# A nanobody against the helical face of Enhancer of mRNA-decapping protein 4

The surface covered by the nanobody was mostly helical, mixing small hydrophobic patches with glutamines, histidines and charged side chains. It belonged to an Enhancer of mRNA-decapping protein 4 C-terminal domain-containing protein from Obtectomera. All structures and binding outcomes here were predictions, with no measurements behind them.

Target sequence: MAWWREQVARHLSRAHSPSTPHASHASHVSQHDRQMQVAQIQSLVSGGDVNGAFQVALSAADLALVVAACRAAEPPAVFGPPCRLKQHVLLSLVQQLAADMAHDTPLKHRYLEEAIMNLDTTNPVTREHLPVVVRELQKQVMSFLSAHPSHSLARQFKMLLMAADSLVKAA

Starting nanobody, numbered sequentially along the chain: QVQLVESGGGLVQPRGSLRLSCAASGFTIIRQILSWYRQAPGKEREMVSTITSRGARYNYSDSVKGRFTISRDNAKNTVYLHMNSLKPEDTAVYYCNALVQFDEPWGQGTQVTVSS

Predicted complex (target, then binder):
């Protein structure tokens, strides 16, 4: 099916130039703070508070902490069944993890796929935010696919786009 | 302690304007999805407007379409709701919320009253 090709074409016709991030050198002073936050996240995961670990990571201004939470936990322990993440945390995870897709790509894909599969369209918070979250996800994934059309995970990302679109249509 | 404090409400004439502010403490609004909600007397709380970390903005009610604009200032850790062409039916307590902190206690809100 060529559905994703149509979505990529629409995305490319509306694409805007993103701003260059400037976070890399400004974070030297906060590197000890980041190490303490990673340790906190790891402690929450090992203590069984997976939702708390992800919420701490997602509350920070640092995608690296979100990735650290993903590495500290294992997807079966996070998503179960039963899923350990509250719906608003799952939505936040999808929105924040769908960034800088050329780095940590297999990890991000695996967590995004699991998060999408665990969203509940009968939940009011999910219903309210799903269109915004999915649109942002699709934009990031389509941009990645345009830049890396031969990536080893390209098929899996196309399937993720289709799953996300189906989820919004079911809401 | 995570906290969102709304301010800027008041009594305003019909067709008037207001800017609501939402100051966050205990977490950063950077990378967050942020929303304004309102609750009129005797009604359910409803989502009014949402802004993403990348600046995309959404309004959820035909009644506010074209009249309200959400914005953010990351340096001040503050979210705004710019309300124009106000109508009596906009009278409500307005709350802000960050999606990541949805389950945390909400602030007291800020009262907007549009006189008829």

Initially, CDR1 lay by the target's Ala60–Leu63 segment, Gln95 and Gln96, while CDR2 reached target Gln95 and Val132–Gln140. CDR3 lay against target Gln55–Ser59 and Lys86–Ser92.

## Contacts around target His88 and Glu136

I33R/F102V/D103E had a strongly negative predicted effect. Binder Ile33 had rested against target Gln95, Phe102 against His88 and Val125, and Asp103 had formed a salt bridge with Lys86. The variant could not be placed reliably, leaving the cause unresolved.

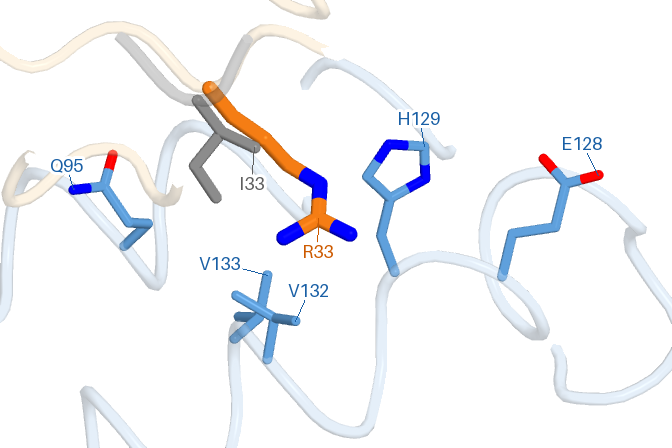
I33R overlaid on the earlier pose near target Gln95 and His129, with the old side chain gray, the new orange and target residues blue. Only one of the repeated predictions is pictured each time, with dashes for its possible hydrogen bonds; the text counts only contacts that most of the models share.

With R54L/G55L/V100I, predicted affinity increased. Binder Leu54 gave up the arginine's salt bridge to target Glu136, but Leu55 reached Glu136 and Lys139, where glycine had made no lasting contact. Binder Ile100 gained side-chain contact with target Gln55 and Val89 while losing Ser92. Added nonpolar packing may have outweighed the lost ion pair, although the pose also shifted. This became the best design so far.

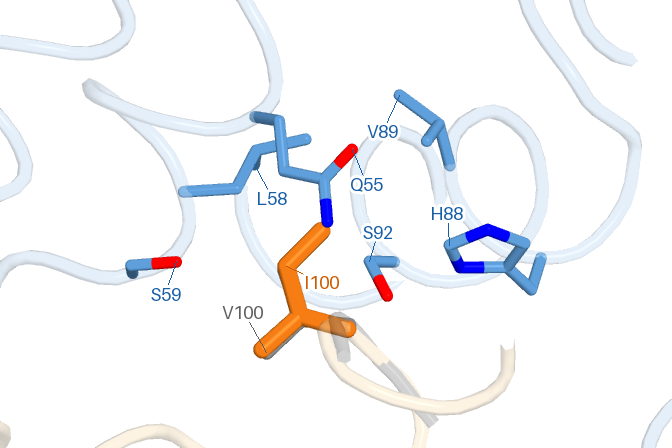
V100I among target Gln55, Leu58, Ser59 and Val89.

T28L/T52H/R57D was expected to be a much weaker binder. Binder Thr52 had hydrogen-bonded to target Glu136, and Arg57 had lain along Arg135 and Glu136. In a shifted pose, their replacements met target Met162 instead, while binder Leu28 had no steady partner. CDR2 had apparently lost its hold on the helix.

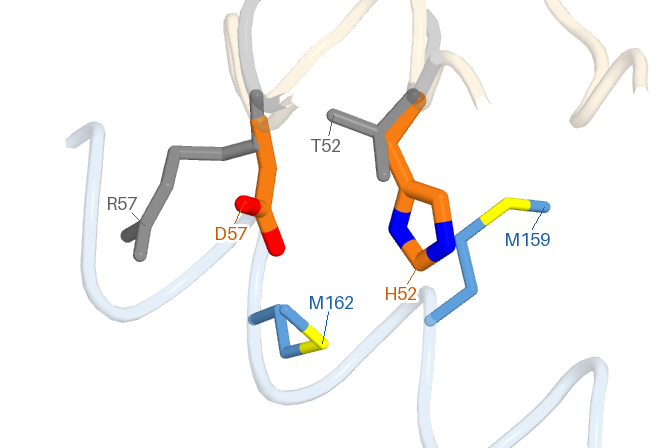
T52H/R57D near target Met159 and Met162, with the old binder overlaid on the new pose.

T52V/L55Y/F102Q decreased predicted affinity. Binder Val52, lacking threonine's hydroxyl, lost the hydrogen bond to target Glu136 and contacted Gln95 and Val132. That loss may have outweighed gains such as a bond from binder Tyr55 to target Gln140. Binder Gln102 kept the phenylalanine's partners.

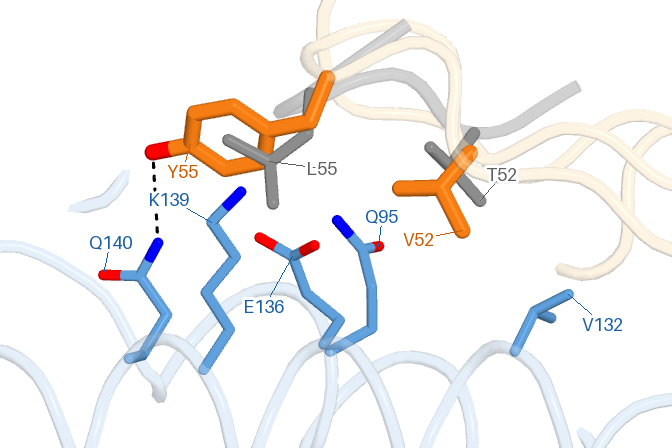
T52V/L55Y beside target Val132, Glu136 and Gln140.

## The surface from target Ser59 to His129

For S35N/I100W/F102Y, the predicted effect was strongly negative. Binder Trp100 retained backbone hydrogen bonds but lost isoleucine's packing against target Gln55, Leu58 and Val89, suggesting that the indole fitted poorly. Binder Gln101 also lost its bond to target Ser59. Binder Asn35 gained one to target His129, and Tyr102 kept its existing neighbours.

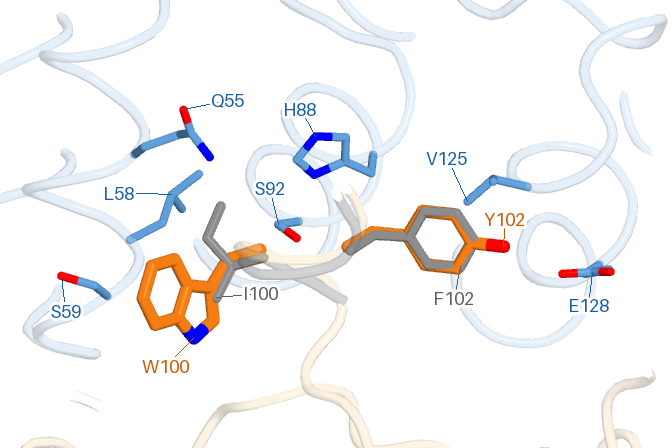
I100W/F102Y with target Leu58, Ser59, His88 and Val125.

Q32L/R57Y/D103Y sharply decreased predicted affinity. Binder Leu32 could not reproduce glutamine's hydrogen bonds to the target backbone at Leu58 and Ser59, and neutral Tyr103 forfeited the salt bridge to target Lys86. The pose moved, and a new bond from binder Tyr57 to target Arg135 apparently could not compensate.

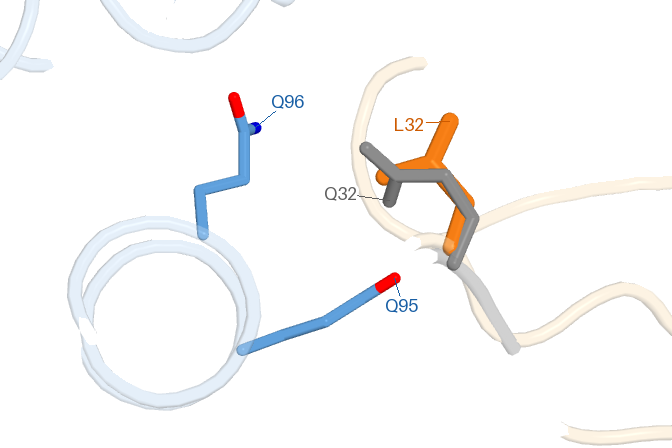
Q32L near target Gln95 and Gln96, with the old binder overlaid on the new pose.

T28F/S53R/I100V was expected to bind far more weakly, and no dependable pose emerged. Binder Thr28 had grazed target Ala60 and Ala61, and Ser53 had hydrogen-bonded to Gln95. Since the starting nanobody had accommodated Val100, the two bulky replacements were the likelier causes.

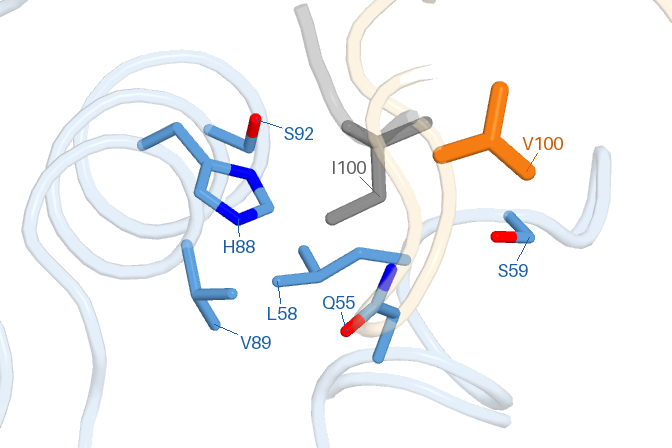
I100V overlaid on the earlier pose beside target Leu58, Ser59 and Val89.

S35V/T50N/F102I left predicted affinity about the same and was not carried forward. In a shifted pose, binder Val35 contacted target His129, while Asn50 hydrogen-bonded to that histidine and the target's Glu128 backbone. Losses may have balanced these gains: binder Ile102 no longer reached target Val125, and binder Arg31 lost its bond to target Gln96.

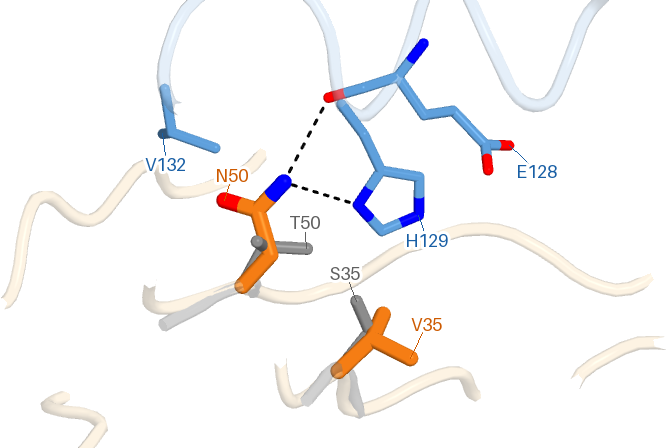
S35V/T50N by target Glu128, His129 and Val132, with the old binder overlaid on the new pose.

The predicted effect of L54N/R57V/I100V was roughly neutral. Binder Asn54 hydrogen-bonded to target Glu136, and Val57 removed a positive charge beside target Arg135 while contacting Val132 and Lys139. The shorter binder Val100 traded packing against target Gln55 and Val89 for Ser92, possibly offsetting those changes. The best design so far remained R54L/G55L/V100I.

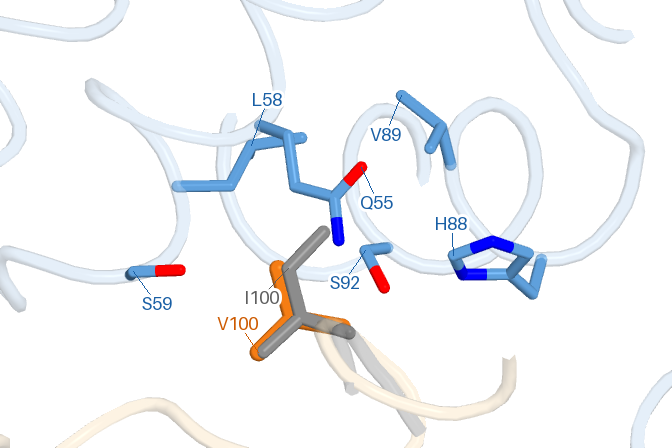
I100V among target Gln55, Val89 and Ser92.

With T50V/I100Y/Q101Y, predicted affinity decreased greatly. Binder Val50 settled against target Val132, but Tyr100, like tryptophan, kept side-chain packing only with target Ser59. That serine lost its hydrogen bonds with binder positions 32 and 101. Large rings again seemed ill suited to this patch.

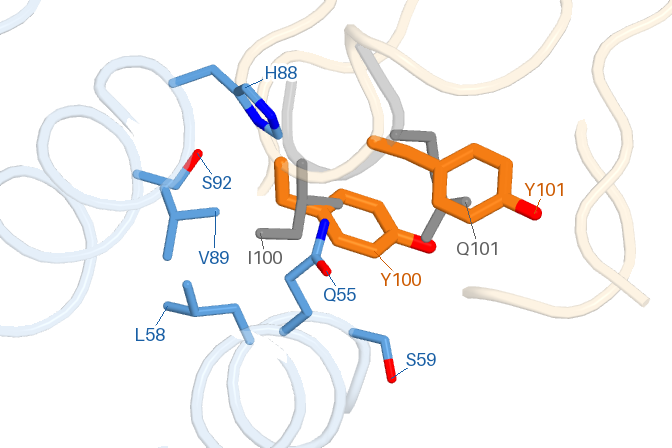
I100Y/Q101Y facing target Gln55, Ser59 and His88.

## Target Gln95 and the neighbouring helices

T28S/R31L/S35K had a large negative predicted effect. Binder Arg31 had contacted target Leu63 and donated a hydrogen bond to the Gln96 backbone, which a leucine side chain cannot do. Binder Thr28 and Ser35 had made only glancing contacts. Lysine may have crowded target His129, but no trustworthy pose was available to show it.

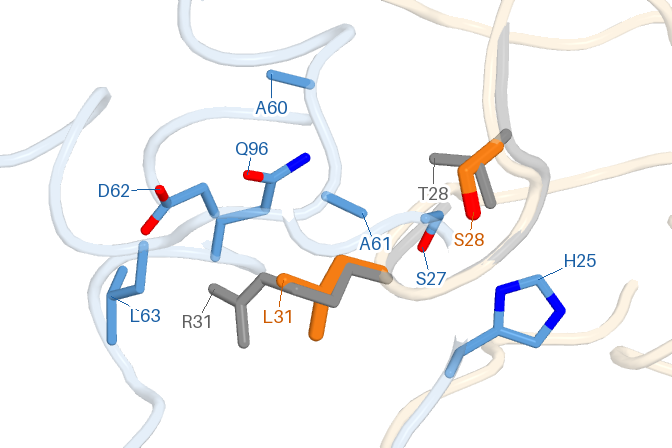
T28S/R31L overlaid on the earlier pose near target Ala61, Leu63 and Gln96.

I33F/T52L/L54G was expected to be a much weaker binder. Its placement was uncertain, but the mutations enlarged binder residue 33 beside target Gln95, removed the Thr52 hydroxyl that bonded to target Glu136, and deleted the lightly engaged Leu54 side chain. Any of these could have contributed.

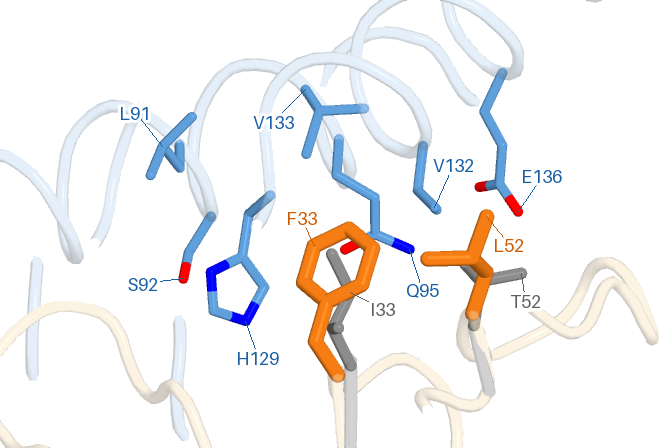
I33F/T52L overlaid on the earlier pose by target Gln95, Val132 and Glu136.

T28A/L99V/D103E steeply decreased predicted affinity, leaving no well-defined complex. Binder Leu99 had nestled among target His88, Leu91 and His129, which valine may have been too short to span. Binder Glu103 preserved the charge that paired with target Lys86, though perhaps not the geometry.

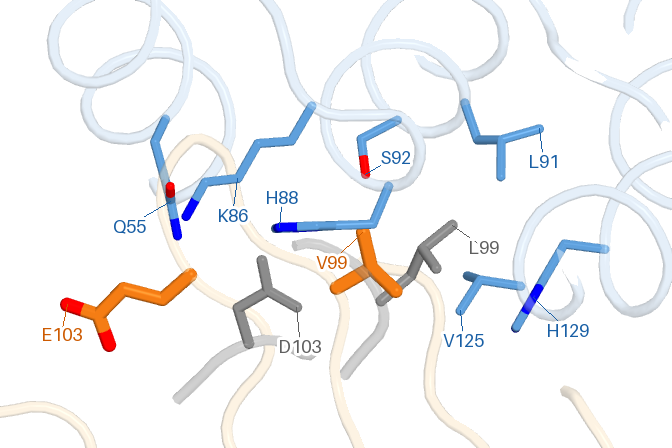
L99V/D103E overlaid on the earlier pose with target Lys86, His88, Leu91 and His129.

For S53G/R57V/Y58T, the predicted effect was positive. Binder Gly53 bonded to target Gln95 through its backbone, replacing serine's bond. Binder Val57 lay against target Val132, Arg135 and Glu136, and Thr58 brushed Val132. Binder Tyr37, Thr50 and Leu55 also gained contacts. Relief of the repulsion between binder Arg57 and target Arg135 plausibly helped, although R57V had also appeared in a neutral variant and was never tested alone. All three mutations were kept.

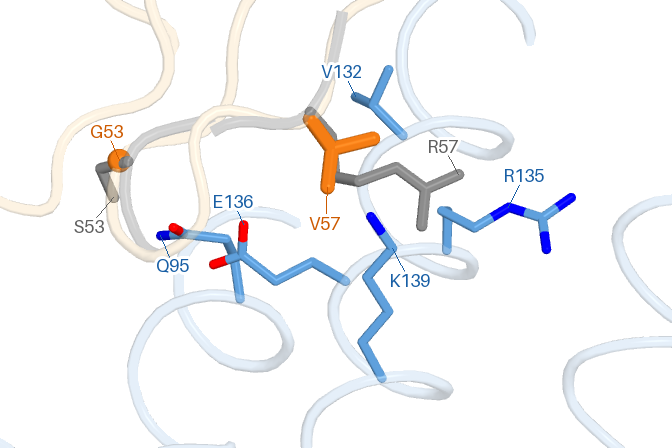
S53G/R57V near target Gln95, Val132 and Arg135, with the old binder overlaid on the new pose.

R31L/T52R/G53Q greatly decreased predicted affinity. Binder Arg31 had contacted target Ala61, Leu63 and Gln96, while Thr52 and Gly53 had bonded to target Glu136 and Gln95, respectively. Long side chains may have prevented CDR2's close approach, but the variant yielded no reliable structure.

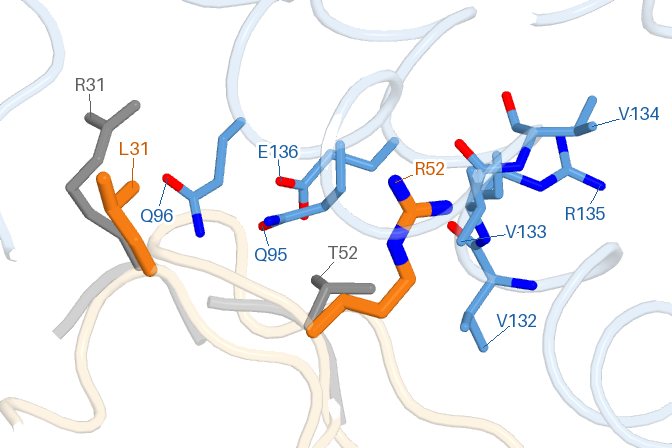
R31L/T52R overlaid on the earlier pose beside target Gln95, Gln96, Val132 and Glu136.

## The interface as a whole

The best design overall carried S53G/R54L/G55L/R57V/Y58T/V100I. Its interface was modelled with confidence, and it was expected to be a much stronger binder than the starting nanobody.

Final sequence: QVQLVESGGGLVQPRGSLRLSCAASGFTIIRQILSWYRQAPGKEREMVSTITGLLAVTNYSDSVKGRFTISRDNAKNTVYLHMNSLKPEDTAVYYCNALIQFDEPWGQGTQVTVSS

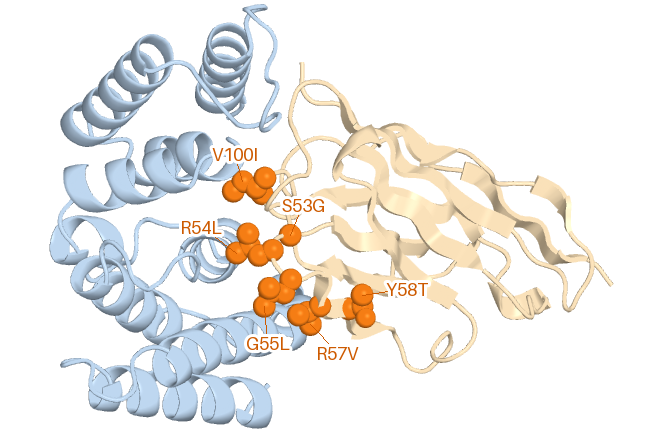
The final complex, with the target pale blue, the binder pale orange and side chains differing from the start as orange spheres.

Because mutations came in groups, preferences at single positions remained inferences. In the binder's CDR2, the predictions favored a small hydroxyl-bearing residue at 52 for target Glu136, minimal bulk at 53 beside target Gln95, and aliphatic side chains at 55 and 57 along the target's Val132–Gln140 helix. In CDR3, they favored Leu99 and a branched aliphatic residue at 100, with Gln101 bonding to target Ser59 and Asp103 pairing with target Lys86. In CDR1, they favored retaining Arg31, Ile33 and the Gln32 amide that bonded to the target backbone. They disfavored combinations that put aromatic rings at binder position 100, enlarged positions 33, 52 or 53, or removed these polar anchors.